# Substitutions in a minibinder against DprA

The target was DNA processing protein DprA from an unclassified Methylobacterium, possibly a single domain of it.

Target sequence: MLARLKSAEPALRANGVASLYLFGSHARDEARDDSDIDVFVDPAPGVTFGFLPFMAAYEAIEAAVGARVDYGTRSGLHPVLRPTIERDAVRVF

Starting binder: QDPEEIFLKILDQMDPDEFFEYLFGPSYKFSLEEQAKVIKRMLENIEELIKRVENPEAKRVLRFLYNMLLRRYERVIRRLEEER

Predicted complex (target, then binder):
């Protein structure tokens, strides 16, 4: 899983992504074959990370893993859950 | 100006977190049944728009939105089944 996500790094950086994190069941090594892959990204500083690069990054992640992803930014994480998610997240790049 | 190109320019200026909070933020105040109804109607509207839109990039955006909403819809339906 991590190697597939890592393969998206060039496309994600080209779209203004500075870092990619895996969390949830896949990060805990508890995923089933039909589990969605939970990820979040951080935009690069000084980059306007608008809707279109946000969408392009999603498409690159989905293509790299060949599965459905639950995708967003760090700031889009639910505020109550964010500290737990950040603690358990695995940095892909 | 082509309305589809204007739509794309507006989206490119929007913070994606604010966009999804605008669409779905109030939905957490609704019951799971109400959330499912709203999301289903949005899916139907987007599906019809995809048929009518000619701009390939606008179609790509609409398909992305459809997929994100569908995953949310599936999550709401699962929670409804678990509450029985």
């Amino acid at each position: 899983m991590l190697a597939r996500l890592k393969s998206a790094e060039p496309a994600l950086r080209a779209n203004g992504v500075a870092s990619l994190y895996l969390f949830g069941s896949h990060a805990r090594d508890e995923a089933r074959d039909d589990s969605d892959i939970d990820v979040f990204v951080d935009p690069a500083p000084g980059v306007t990370f608008g809707f279109l690069p946000f969408m392009a990054a999603y498409e690159a992640i989905e293509a790299a893993v060949g599965a459905r992803v639950d995708y967003g930014t760090r700031s889009g994480l639910h505020p109550v859950l964010r500290p737990t998610i950040e603690r358990d997240a695995v940095r892909v790049f | 100006q082509d309305p589809e190109e204007i739509f794309l320019k507006i989206l490119d200026q929007m913070d994606p977190d604010e966009f999804f909070e605008y669409l779905f933020g109030p939905s957490y105040k609704f019951s799971l049944e109400e959330q499912a109804k709203v999301i289903k109607r949005m899916l139907e509207n987007i599906e019809e728009l995809i048929k009518r839109v000619e701009n390939p990039e606008a179609k790509r955006v609409l398909r992305f939105l459809y997929n994100m909403l569908l995953r949310r819809y599936e999550r709401v339906i699962r929670r409804l089944e678990e509450e029985r």

All structures were modelled, and every effect on binding was predicted from those models rather than measured.

## Y28E and R71N

We began with Y28E and R71N, and this candidate was predicted to bind more tightly than the starting design. Binder R71 had held its positive charge next to the target's R68. Asparagine removed that likely repulsion, hydrogen-bonded to R68 and the backbone of target V69, and rested against target D70. Binder position 28 had no lasting contact either way, so N71 was the likelier cause, though it was not tested alone. This candidate became the template, our best design so far.

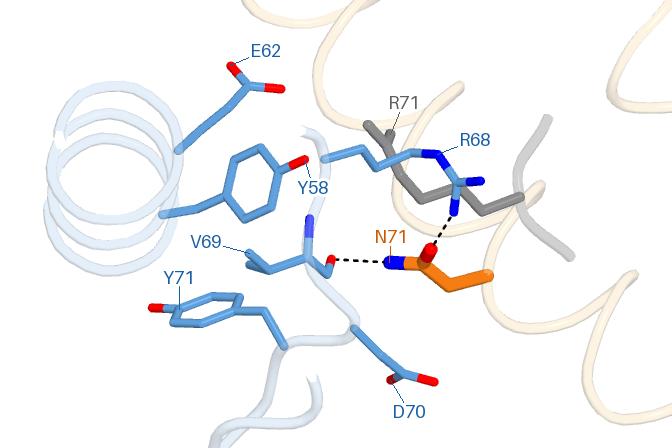
R71N near target R68, V69 and D70, with the old side chain in gray, the new one in orange and target residues in blue. Dashes in these pictures mark polar contacts in a single prediction; only those that persist from model to model count as bonds in the text.

## D15T, P16A and R79I

The candidate with D15T, P16A and R79I was classed by prediction as affinity-enhancing. At the start of binder helix 2, proline had lain against target G50, F51 and F54. Alanine, which has the backbone NH that proline lacks, made a backbone hydrogen bond with target F49 and packed against F49 and F54. Binder T15 merely brushed that loop, while I79 found hydrophobic partners in target V80 and L81, where arginine had made no steady contact. All three were carried forward.

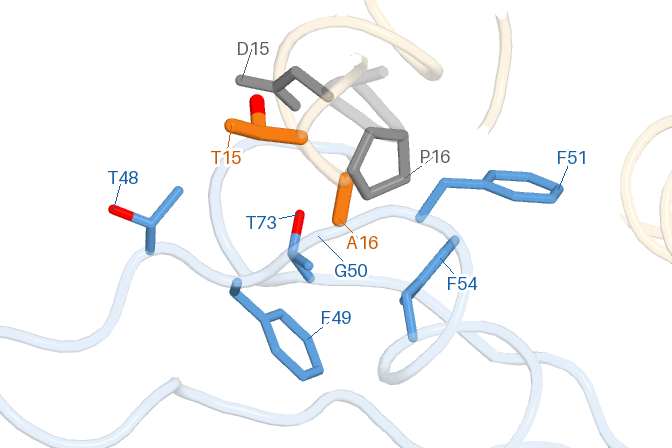
P16A and D15T beside target T48, F49, G50, F51 and F54.

## M68R and N71H

For binding to the target, M68R with N71H was predicted to be strongly detrimental. Binder M68 had nestled against target Y58 and Y71, and binder N71 had hydrogen-bonded to target R68 and V69. The candidate could not be placed reliably, so we had no new contacts to read. A charge among aromatic rings, or the loss of the asparagine's bonds, might have been responsible. The template stayed.

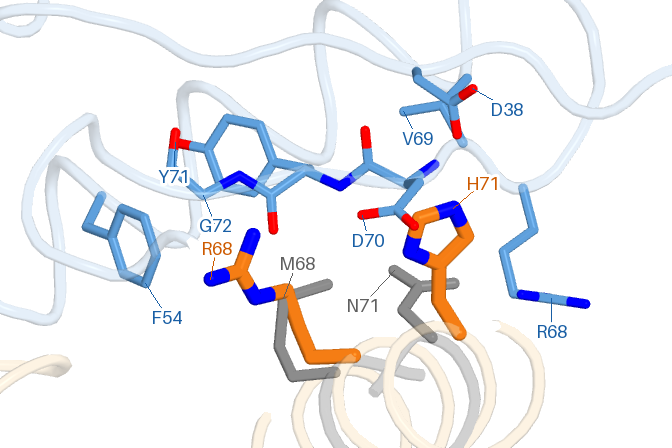
N71H and M68R, laid onto the template's pose, near target F54, R68, V69, D70 and Y71.

## L32Y and F64L

As far as predicted binding went, L32Y with F64L was detrimental. Binder F64, in helix 4, had spanned target F51, F54, M55, Y58 and Y71. Leucine kept M55 and Y58 and reached E59, but let go of the other rings. Binder Y32 gained packing with target H78 and L81, which apparently did not compensate. Neither substitution was kept.

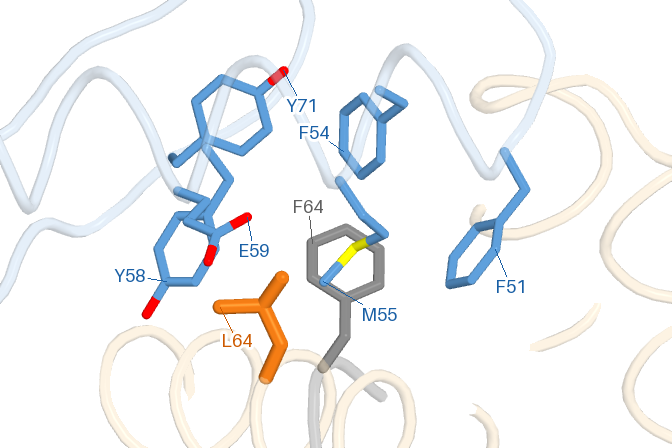
F64L among target F51, F54, M55, Y58, E59 and Y71.

## V61I and F64V

With V61I and F64V, binding was expected to be much poorer. Valine at binder position 64 also lost target F51, F54 and Y71. Meanwhile binder position 61, which had touched target F51 and M55, retained only M55 as isoleucine. Both positions thus withdrew from F51, plausibly leaving this hydrophobic patch poorly covered. We kept the template.

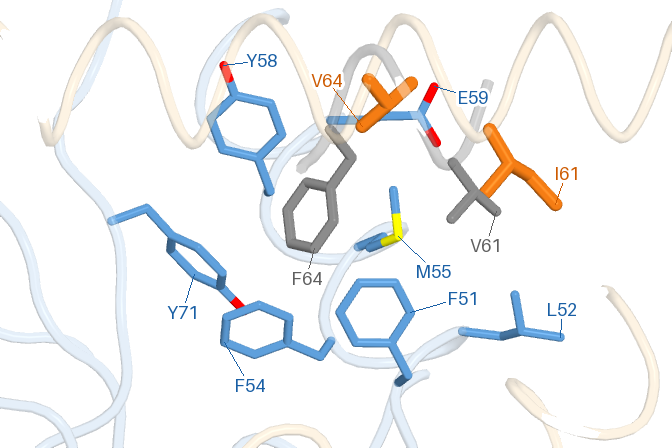
F64V and V61I facing target F51, F54, M55, Y58 and Y71.

## L11I and R75S

The candidate carrying L11I and R75S was predicted to bind more tightly. Binder position 11, in helix 1, packed against target F51 as either residue. Binder R75 had formed salt bridges with target D38 and D70 and leaned on F23 and L81, whereas serine only grazed D70 and L81. Elsewhere, binder F20 gained target T73 and binder L65 regained F51. The contacts did not clearly explain the improvement, but this became the template.

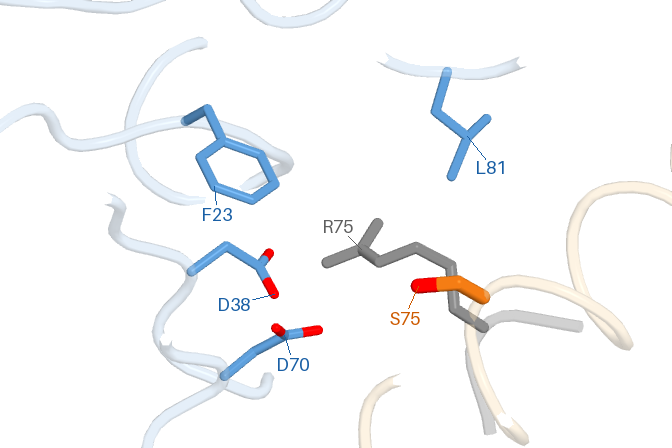
R75S near target F23, D38, D70 and L81.

## D12W, T15I and Q35T

Together, D12W, T15I and Q35T were predicted to be sharply affinity-reducing. In the template, binder D12 lay against target L52, T15 skimmed the target loop leading into F51, and Q35 hydrogen-bonded to target H78. No trustworthy pose emerged for the candidate. Tryptophan may have crowded the edge of the site, or threonine may have been too short to replace glutamine, but we could not tell. All three were dropped.

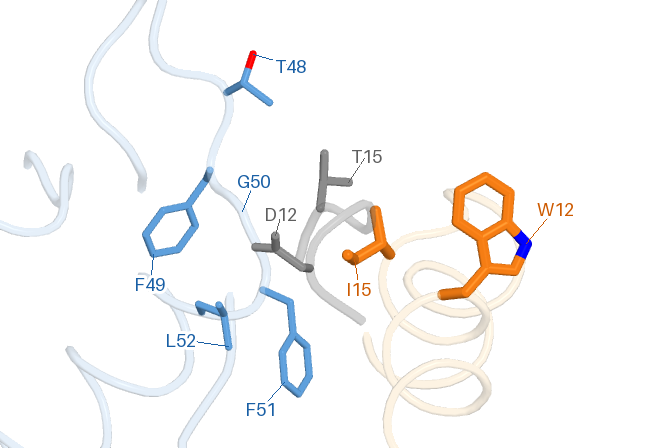
D12W and T15I, laid onto the template's pose, beside target T48, F49, G50, F51 and L52.

## E57L and R72N

For target binding, the computed effect of E57L with R72N was highly detrimental. Binder position 57 made only glancing contact before and after. Binder R72, however, had hydrogen-bonded to the backbone of target G76 and packed against H78, and the shorter asparagine held neither. Binder Q35 also lost its bond to H78. The loosened grip on this region was the likelier cause, and the template remained.

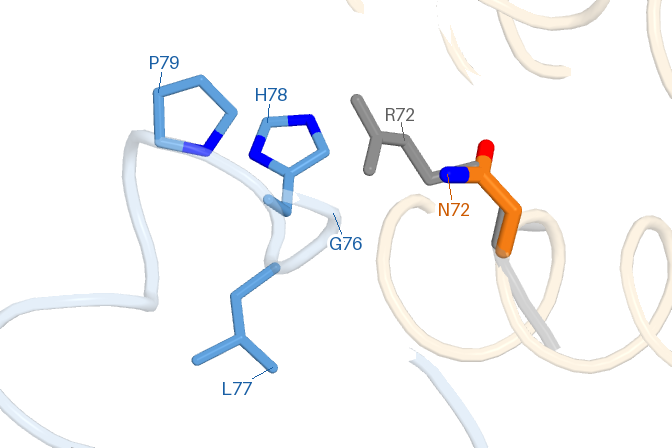
R72N near target G76, L77, H78 and P79.

## M68L and L70F

As far as binding the target went, M68L with L70F was predicted to be neutral. Binder position 68 traded target Y58 and Y71 for F54, staying in aromatic company. Binder F70 packed against target R68, which leucine had hardly reached, while binder F19 lost target F54. Gains and losses may have balanced, and the template was unchanged.

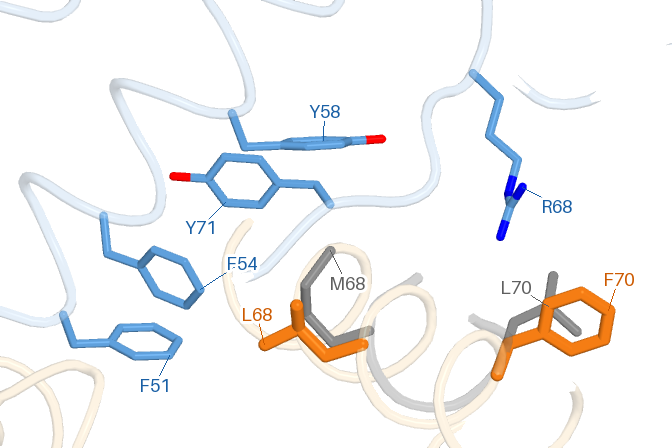
M68L and L70F near target F54, Y58, R68 and Y71.

## F19W and F64Y

If we made F19W and F64Y, predicted binding was poorer. Tryptophan at binder position 19 kept target F51 but lost F54. Tyrosine at binder position 64 gained a hydrogen bond to target E59, yet gave up F54 and Y71. Every replacement for F64 had now lost those rings, suggesting that phenylalanine fitted especially well, although each came with another substitution. We kept neither change.

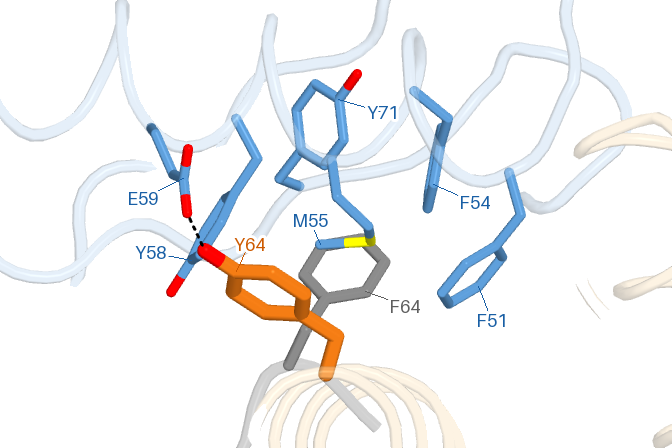
F64Y among target F51, F54, M55, Y58, E59 and Y71.

## L65I and E74K

With L65I and E74K, the binder was expected to hold the target more tightly. Binder position 65 remained against target F51. Binder E74 had paired with target R68 while sitting near the like charge of D36. Lysine reversed that arrangement, forming a salt bridge with D36 while sitting near R68. Binder M68 also gained target F54. The charge swap alone did not obviously explain the gain, and both substitutions entered the template.

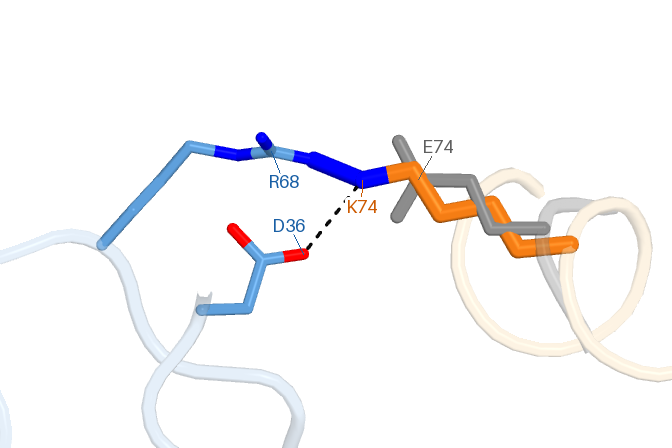
E74K with target D36 and R68.

## D17H and F19Y

The prediction for D17H with F19Y was affinity-reducing. Binder D17, in helix 2, had hydrogen-bonded to target S75, which histidine scarcely touched. Binder Y19 preserved phenylalanine's packing with target F51 and F54, though binder M68 lost F54. The missing hydrogen bond was a plausible cause, but a cost from tyrosine's hydroxyl could not be excluded. The template stood.

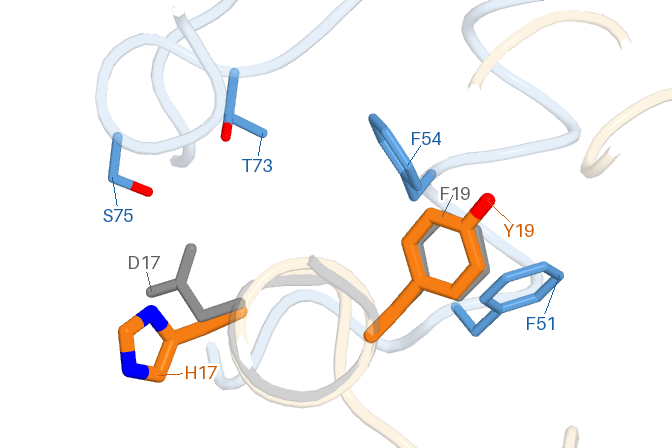
F19Y and D17H near target F51, F54, T73 and S75.

## F20Y and M68L

For binding to the target, F20Y with M68L was predicted to be beneficial. Tyrosine at binder position 20 kept the ring's packing against target F54, T73 and G76 and added a hydrogen bond to the T73 backbone. Binder L68 held target F54 but released Y71, and binder K74 gained a salt bridge with target D70. Since M68L had appeared in a neutral pair, the new hydroxyl was an attractive explanation, though an unproven one. Both were carried forward.

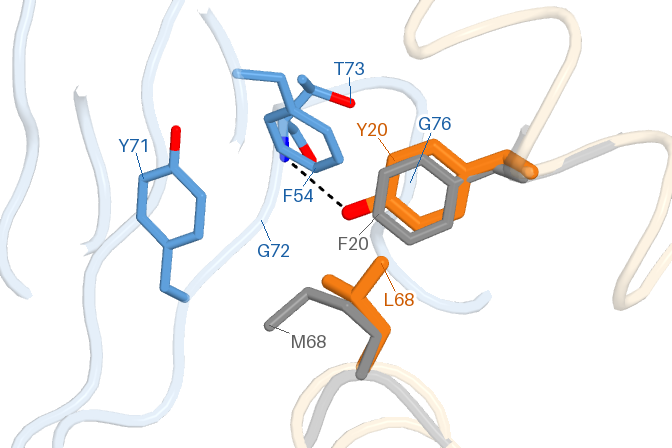
F20Y and M68L near target F54, Y71, T73 and G76.

## F19K, Y20N and I79L

As far as modelled binding went, F19K, Y20N and I79L were very detrimental together. Binder N20 still hydrogen-bonded to target T73 and touched G76, but no longer reached F54. Binder K19 stayed against target F51, bringing a charge to a hydrophobic surface. Binder position 79 kept target H78, V80 and L81. Removing the neighbouring rings from helix 2 probably did the damage, and the candidate was set aside.

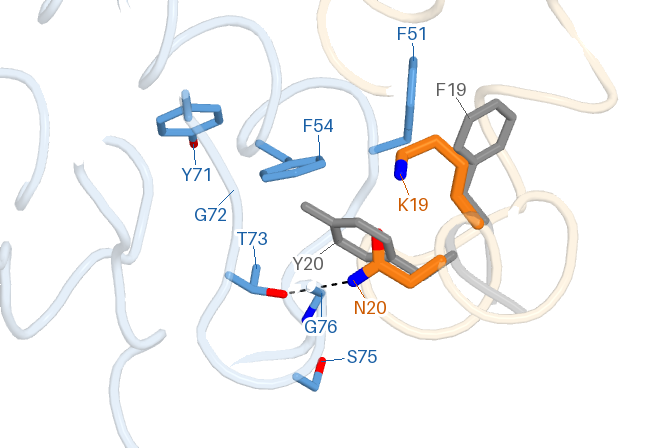
Y20N and F19K near target F51, F54, T73 and G76.

## F19P and E57D

With F19P and E57D, binding was likely to be poorer, according to the prediction. Proline at binder position 19 still touched target F51, but it offered less surface and may have strained helix 2. Binder D57 lost glutamate's faint contact with target M55, and binder R78 came near the like charge of target R28. Again, the template was retained.

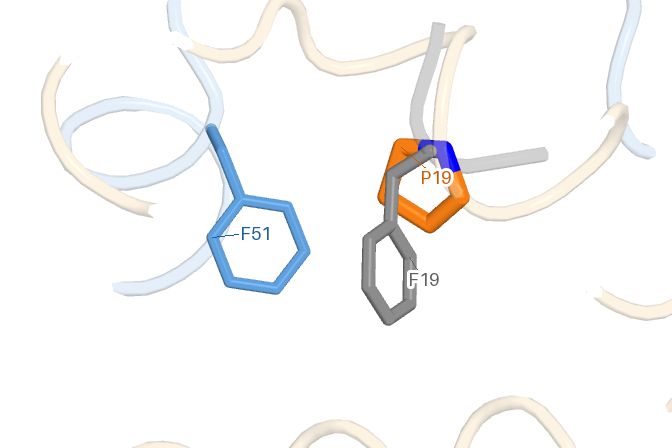
F19P beside target F51.

## R60H and I65A

The binder with R60H and I65A was predicted to bind more loosely. Histidine at binder position 60 still packed against target M55 and E59, but arginine's salt bridge to E59 became a hydrogen bond. Alanine at binder position 65 no longer reached target F51. Either loss could have mattered, and neither substitution was kept.

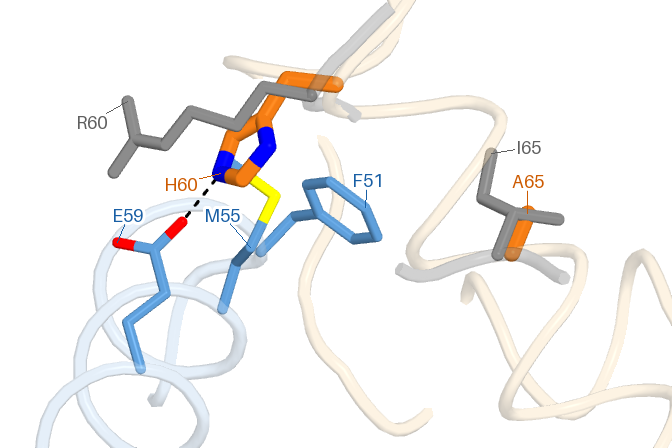
R60H and I65A near target F51, M55 and E59.

## I11L and N67L

The candidate with I11L and N67L was classed as affinity-neutral in the prediction. Restoring leucine at binder position 11 preserved the contact with target F51. Binder L67 stayed against target Y58 and replaced asparagine's hydrogen bond to target R68 with packing. Both positions seemed tolerant of these exchanges, and the template stayed as it was.

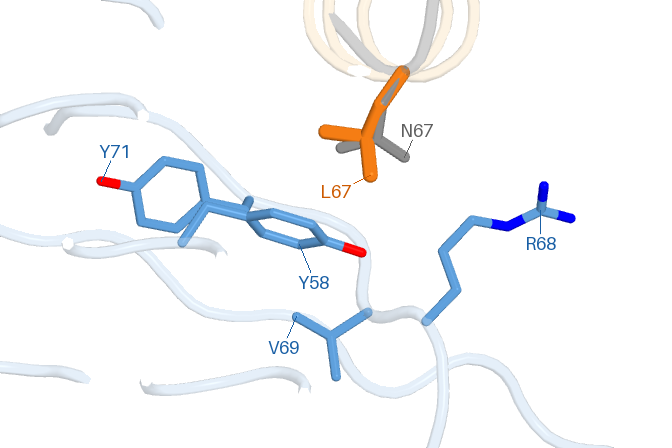
N67L near target Y58, R68, V69 and Y71.

## What this target wanted from a binder

The best design was the candidate that added F20Y and M68L, and it was predicted to bind far better than the start, with a confidently modelled interface. It also carried L11I, D15T, P16A, Y28E, L65I, R71N, E74K, R75S and R79I.

Final binder: QDPEEIFLKIIDQMTADEFYEYLFGPSEKFSLEEQAKVIKRMLENIEELIKRVENPEAKRVLRFIYNLLLNRYKSVIRILEEER

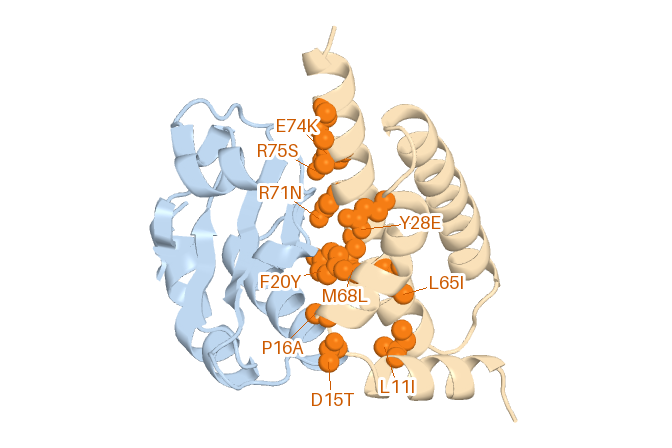
The final complex, with the target in pale blue, the binder in pale orange and side chains that differ from the start as orange spheres.

The predictions favored a hydrophobic cover over target F51, F54, M55 and Y58. On the binder, that meant phenylalanine at 19 and 64, tyrosine at 20 to combine packing with a backbone hydrogen bond, and aliphatic side chains at 11, 61, 65 and 68. Binder M14 and A16 added backbone bonds to target F51 and F49, while I79 covered a separate patch at target V80 and L81.

Around this core, they favored well-matched polar groups: binder D17 at target S75, R60 at E59, Q35 and R72 around H78, a neutral N71 at the target's D70–Y71 strand, and K74 at D36 and D70.

Candidates fared worse when they replaced binder F19 or F64, put charges against the aromatic patch, or shortened binder residues 20, 35, 65 or 72. Because substitutions always came in groups, these preferences remained inferences about what the predictions favored.